The surface covered by the binder, on a DUF427 domain-containing protein from an unclassified Rothia, was largely hydrophobic: aromatic, aliphatic and proline side chains spread over strands, loops and a short helical stretch, with a few charged residues among them. The starting design was an 83-residue minibinder with four helices. Every structure and binding outcome described here was computed, and none was measured.

Target sequence: MRRYTVRAVASGQEIARTSDALLIEGNFYFPSHDVISEALEPARLRTLCVWKGIARYQHVIVNGERISHGAWVYPLPLPWAWFVKGRVAFDVTQGIDVVQESTQTDINSRENRG

Starting binder sequence: QASLAFRAFLDAFSSRDYGTNSRSAERRYRPIKRFVRENGITLDAVFELFREAIEEQDGDEEERELFYRRIEEQKDFLRELFQ

Structure prediction before any mutation:
Amino acid sequence: MRRYTVRAVASGQEIARTSDALLIEGNFYFPSHDVISEALEPARLRTLCVWKGIARYQHVIVNGERISHGAWVYPLPLPWAWFVKGRVAFDVTQGIDVVQESTQTDINSRENRG
Amino acid sequence: QASLAFRAFLDAFSSRDYGTNSRSAERRYRPIKRFVRENGITLDAVFELFREAIEEQDGDEEERELFYRRIEEQKDFLRELFQ
């Protein structure tokens, strides 16, 4: 599994890190236990996805910055979308980056291919 | 959770290609149709899950009515998943 890290762009502050992200409709979904819970504040906004269910939004709070509605979760997804239950996705258009990390072996292999 | 079937499901939904017509959407949702058939999911169970999600969080009546209306607008699509 590839490792992904979520960072606030302005501060560089890490919000999440996992080797178990799922890519769904262009968004990476992180297990909740791999997200810094203090970085998330519940929001009132909810949206409907016809096949995943109802998303509940959260604000992202990092280093004194509040990124409004920067994350969302499906706490009660539809049965066929069971795999997203409780996972946190992040809005990369709002100064949040999701970065794929390479292993040390992988990095050395690429450098040696010169 | 069969790992090959799960990966095929995720591949079908990994991109932002939502399809812009009912035929394209129908092809995209075939893994859901298979899941419904194989697991005995009923349309009533789906509506109950939506209702639970709508009612779980504090919200005003206008917001709840909006979501119920949005789900009703998707009723034919939802029924198609059970065909």

At the outset, the binder's first helix lay along target Leu22 to Gly26 and against Trp82 and Phe83. Its second helix met Trp51, Pro79 and Trp80, and its third and fourth covered residues from Arg46 to Arg56 and Leu76 to Trp80. Each mutant was built on and compared with the baseline, the best design so far.

Changing binder Gln57 to Tyr was predicted to weaken binding greatly. From the loop after the third helix, glutamine had touched target Arg46 and Arg56. Tyrosine kept Arg46, left Arg56 and hydrogen-bonded to the backbone of Arg44. Far away, binder Ser14 lost its backbone hydrogen bonds to target Glu25 and Gly26, so the bulky ring may have disturbed how the whole binder sat. The baseline was kept.

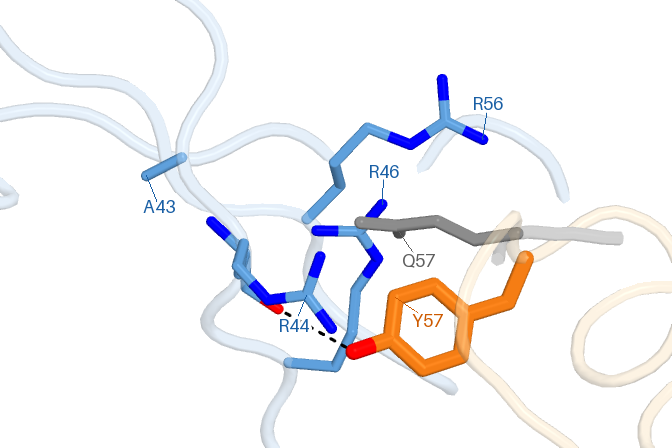
Gln57 to Tyr near target Arg44, Arg46 and Arg56, with the old side chain in gray, the new one in orange and target residues in blue. These views use one predicted model apiece and draw its polar contacts as dashes; the text goes by what most predictions agree on, which may be fewer bonds.

A mutant combining Phe6 to Glu, Ala25 to Arg and Gln74 to His left predicted binding about the same and was set aside. In the first helix, Glu6 kept the phenylalanine's contact with target Trp82 but not Phe83. Binder position 25 had no steady target contact either way, and His74 lay against target Val50 as glutamine had. The backbone bonds of binder Ser14 were lost here too. Opposing effects could have been hidden in this combination.

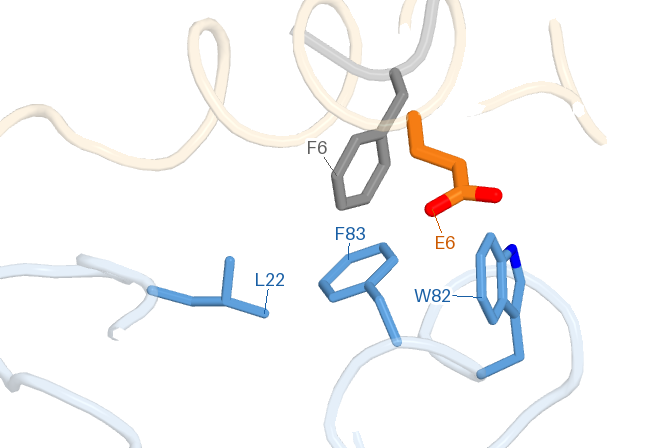
Phe6 to Glu beside target Leu22, Trp82 and Phe83.

With Gln57 to Val, the predicted effect was neutral, and the baseline stood. Valine stayed against target Arg46 and gave up Arg56, while binder Arg16 gained a hydrogen bond to the backbone of target Gly26. Losing the Arg56 contact was therefore unlikely to explain the tyrosine result; side-chain size seemed a better candidate.

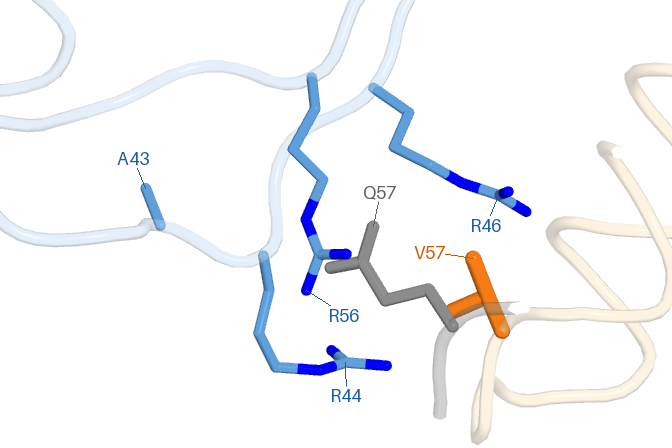
Gln57 to Val near target Arg44, Arg46 and Arg56.

For Arg16 to Lys, Leu49 to Thr and Glu63 to Asp together, the predicted effect was positive. Lys16, in a binder loop, rested against target Gly26, which arginine had only grazed. In the third helix, the smaller Thr49 met target Leu78, whereas leucine had met Pro79. The shorter Asp63 gave up the glutamate's salt bridge to target Arg46, suggesting that this charge pair was dispensable. No single mutation could be credited, and all three entered the baseline.

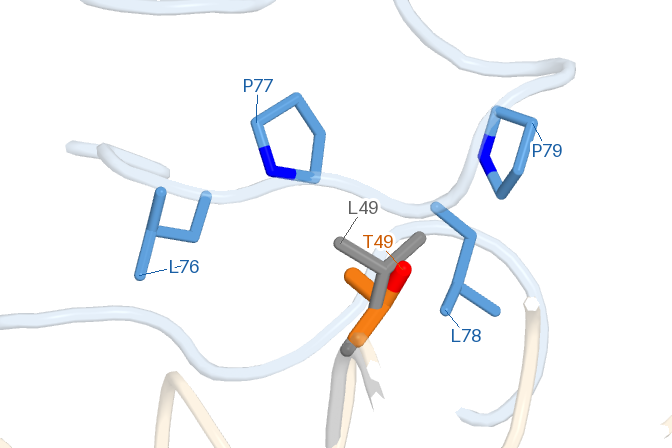
Leu49 to Thr beside target Leu76, Pro77, Leu78 and Pro79.

Phe13 to Leu made little difference to predicted binding and was not retained. In the first helix, phenylalanine had leaned on target Trp51 and formed a backbone hydrogen bond with Glu25. Leucine lost that bond but kept Trp51 and reached Phe83. An aliphatic side chain apparently served this hydrophobic spot as well as a ring.

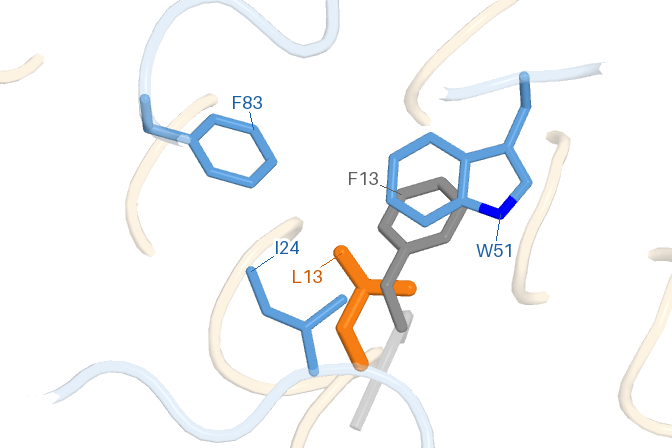
Phe13 to Leu among target Ile24, Trp51 and Phe83.

The combination of Val36 to Ile, Phe67 to Ser and Arg70 to Thr was predicted to weaken binding severely, and was discarded. The binder could not be placed reliably, so only the old contacts offered clues. Val36 had touched target Trp80, Phe67 had spanned Arg46, Thr47 and Leu48 from the fourth helix, and Arg70 had just brushed Leu48. Replacing a broad ring with a small polar serine was a plausible cause, though crowding by Ile36 or an effect of Thr70 could not be excluded.

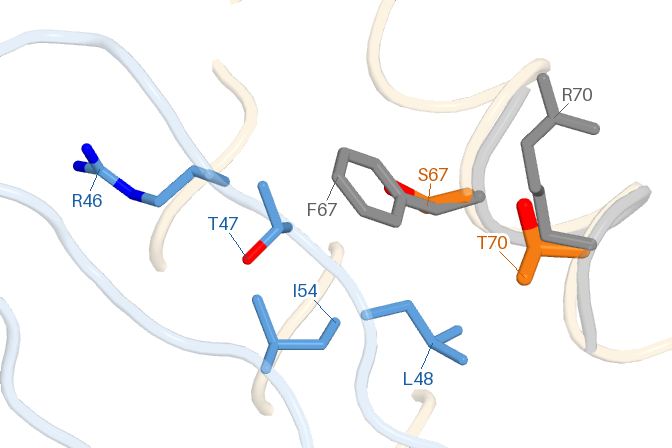
Phe67 to Ser and Arg70 to Thr, laid onto the earlier design's pose, near target Arg46, Thr47, Leu48 and Ile54.

Predicted binding was essentially unchanged by Phe13 to Ile, so phenylalanine stayed. Isoleucine preserved both the contact with target Trp51 and the backbone bond to Glu25, and added Ile24 and Phe83. As with leucine, this suggested that several sizeable hydrophobic shapes suited the position, and that additional neighbors need not bring an advantage.

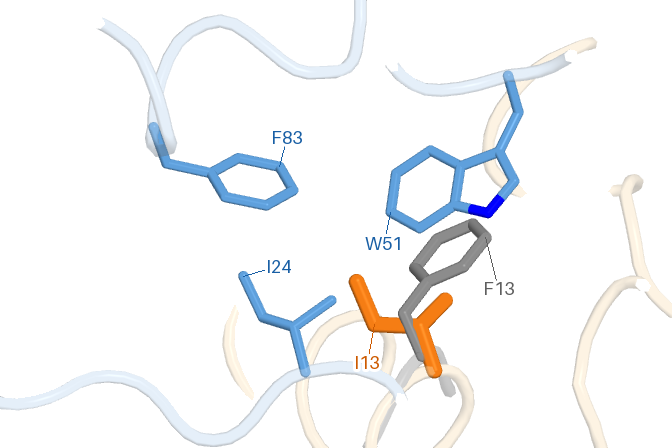
Phe13 to Ile among target Ile24, Trp51 and Phe83.

When Leu10 to Asp, Phe35 to Tyr and Leu81 to Ala were made together, the predicted effect was negative. Asp10 left target Phe83 for Ile24 and a hydrogen bond to the backbone of Glu25. Tyr35 kept target Pro79 and Trp80 and hydrogen-bonded to the Pro79 backbone, but lost Trp82. Ala81 no longer reached Trp80. The new polar bonds may not have repaid the lost hydrophobic packing, although the cost could not be assigned to one mutation. None was kept.

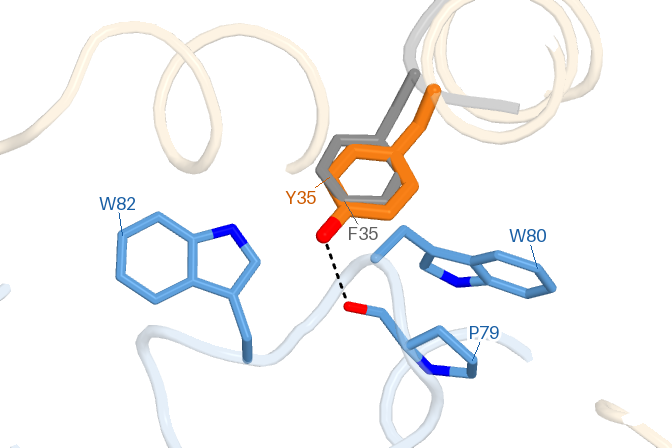
Phe35 to Tyr beside target Pro79, Trp80 and Trp82.

On its own, Phe35 to Leu had a strongly negative predicted effect and was rejected. From the second helix, the phenylalanine ring had lain across target Pro79, Trp80 and Trp82; with leucine, no dependable arrangement of the complex emerged. Flat aromatic faces fit well against proline and tryptophan rings, and a smaller, branched side chain probably could not cover the same area.

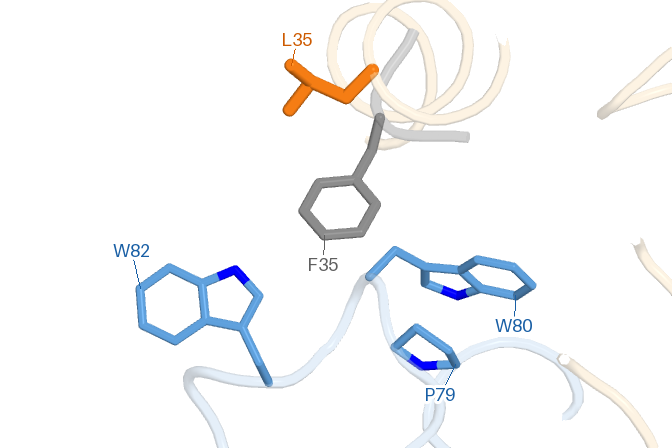
Phe35 to Leu, laid onto the earlier design's pose, beside target Pro79, Trp80 and Trp82.

Phe6 to Tyr was predicted neither to strengthen nor to weaken binding appreciably. The ring kept target Phe83 and exchanged Trp82 for Leu22, while binder Ser14 and Lys16 lost their packing against target Leu23 and Gly26, respectively. This site near the binder's N terminus seemed to have room for a polar group. The baseline remained as it was.

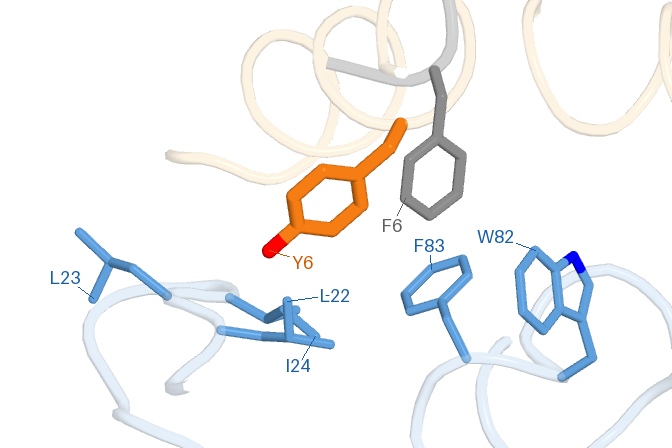
Tyr in place of Phe6, near target Leu22, Leu23, Ile24, Trp82 and Phe83.

Replacing Ile32 with Trp was predicted to weaken binding sharply. Isoleucine, in the second helix, had fitted against both target Trp51 and Trp80, and the mutant had no trustworthy bound position. The much larger indole may have been unable to fit between those tryptophans. Isoleucine was retained.

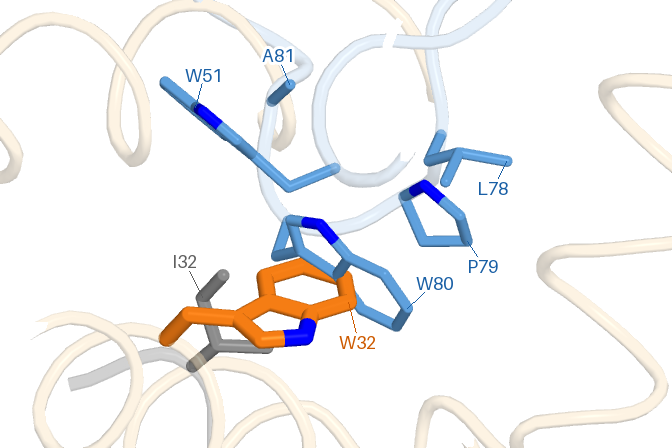
Ile32 to Trp, laid onto the earlier design's pose, near target Trp51 and Leu78 to Ala81.

Phe9 to Tyr, Phe35 to Leu and Glu56 to Leu jointly had a large negative predicted effect, and were dropped. Again the binder's placement was uncertain. Phe9 had touched target Phe83, Phe35 had covered Pro79, Trp80 and Trp82, and Glu56 had only skimmed Arg56 and Leu76. Because Leu35 alone had produced a similar result, little could be learned about the other two mutations.

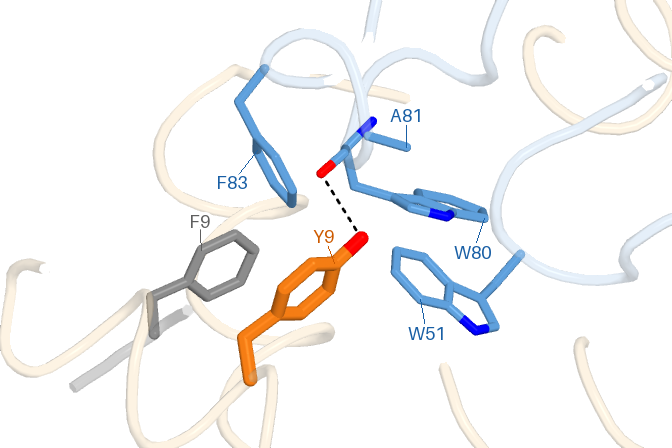
Phe9 to Tyr near target Trp51, Trp80, Ala81 and Phe83.

Leu10 to Ile was predicted to strengthen binding, and it joined the baseline. Both isomers contacted target Phe83, so that contact did not explain the gain. One helical turn along, however, binder Phe13 picked up target Ile24 and Phe83, although Lys16 left Gly26. Branching closer to the backbone may have let the first helix settle more snugly while preserving the hydrophobic character that Asp10 had lacked.

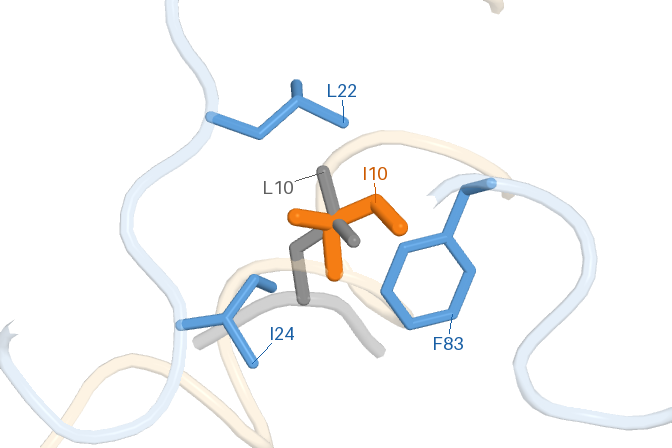
Leu10 to Ile beside target Leu22, Ile24 and Phe83.

Made alone on this baseline, Phe6 to Glu had a positive predicted effect and was carried forward. Glutamate again kept target Trp82 and released Phe83, with no salt bridge to account for the gain. Elsewhere, binder Phe9 gained target Trp80 and binder Arg70 gained Leu48. Removing the ring may have allowed a slightly different seating. The earlier neutral mutant containing Glu6 had both other mutations and a different baseline, either of which might have masked a benefit.

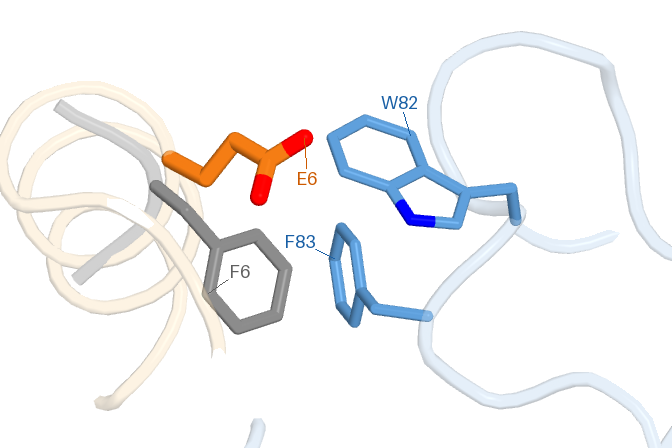
Phe6 to Glu beside target Trp82 and Phe83.

The predicted effect of Gln57 to Asp was negligible, and glutamine stayed. In this baseline, glutamine touched and hydrogen-bonded to target Arg46. Aspartate formed a salt bridge with it and also touched Arg56. Charge pairs near solvent often gain little over hydrogen bonds, because both partners must shed water, which may explain the tie.

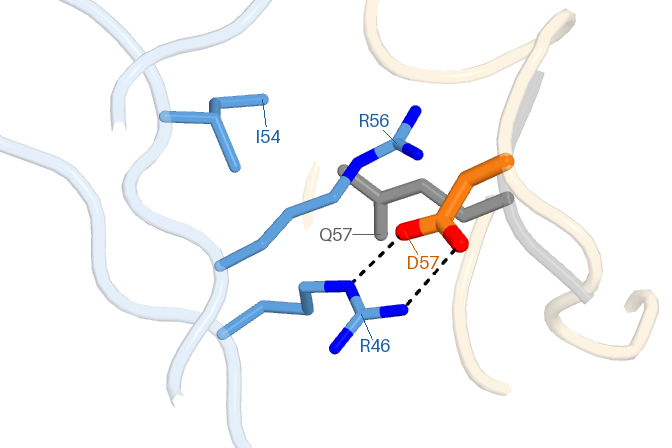
Gln57 to Asp near target Arg46, Ile54 and Arg56.

Ile32 to Asn was predicted to weaken binding substantially, and was not adopted. Asparagine held neither target Trp51 nor Trp80, and the binder shifted, bringing its Arg30 and Pro31 against Trp51. Binder Phe9 lost Trp80, Ile10 lost Phe83, and Phe13 lost its backbone bond to Glu25. Taken with the tryptophan mutant, this suggested that position 32 needed both hydrophobicity and moderate size.

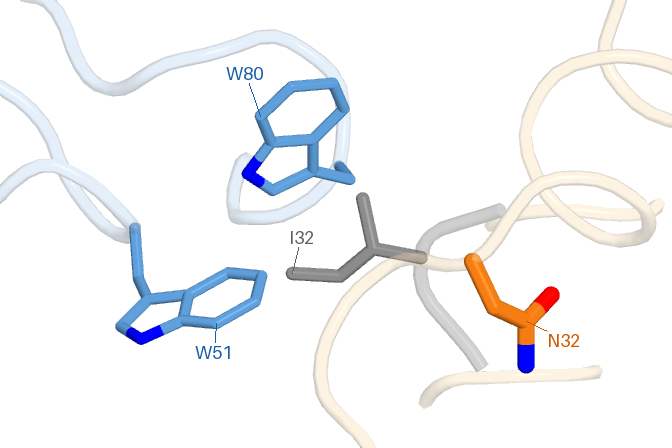
Ile32 to Asn beside target Trp51 and Trp80.

The best design overall carried Phe6 to Glu, Leu10 to Ile, Arg16 to Lys, Leu49 to Thr and Glu63 to Asp. It was predicted to bind far more strongly than the starting design, with a confidently modelled interface.

Final binder sequence: QASLAERAFIDAFSSKDYGTNSRSAERRYRPIKRFVRENGITLDAVFETFREAIEEQDGDEEDRELFYRRIEEQKDFLRELFQ

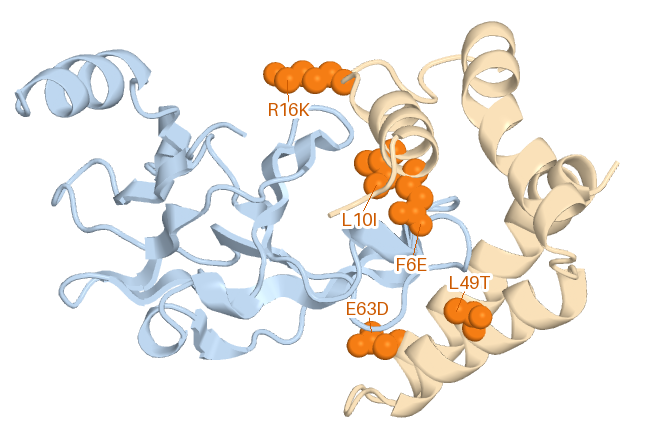
The whole final complex, with the target in pale blue, the binder in pale orange and side chains that differ from the start as orange spheres.

Above all, the predictions favored well-fitted hydrophobic side chains on the target's aromatic patch: phenylalanine at binder position 35 across target Pro79, Trp80 and Trp82, and isoleucine at position 32 against Trp51 and Trp80. In the first helix, they preferred isoleucine at 10 against target Phe83, accepted phenylalanine, leucine or isoleucine at 13, and favored glutamate at 6 in the final setting. Binder Phe67 over target Arg46 to Leu48 looked worth preserving, though it was never changed alone; Phe50, against target Leu48, Ile54 and Leu78, went untested.

Near target Arg46, the predictions accepted glutamine, valine or aspartate at binder position 57 and showed no need for a salt bridge. They argued against a bulky ring at 57, an oversized or small polar side chain at 32, leucine at 35 and, more tentatively, trading hydrophobic packing for new hydrogen bonds.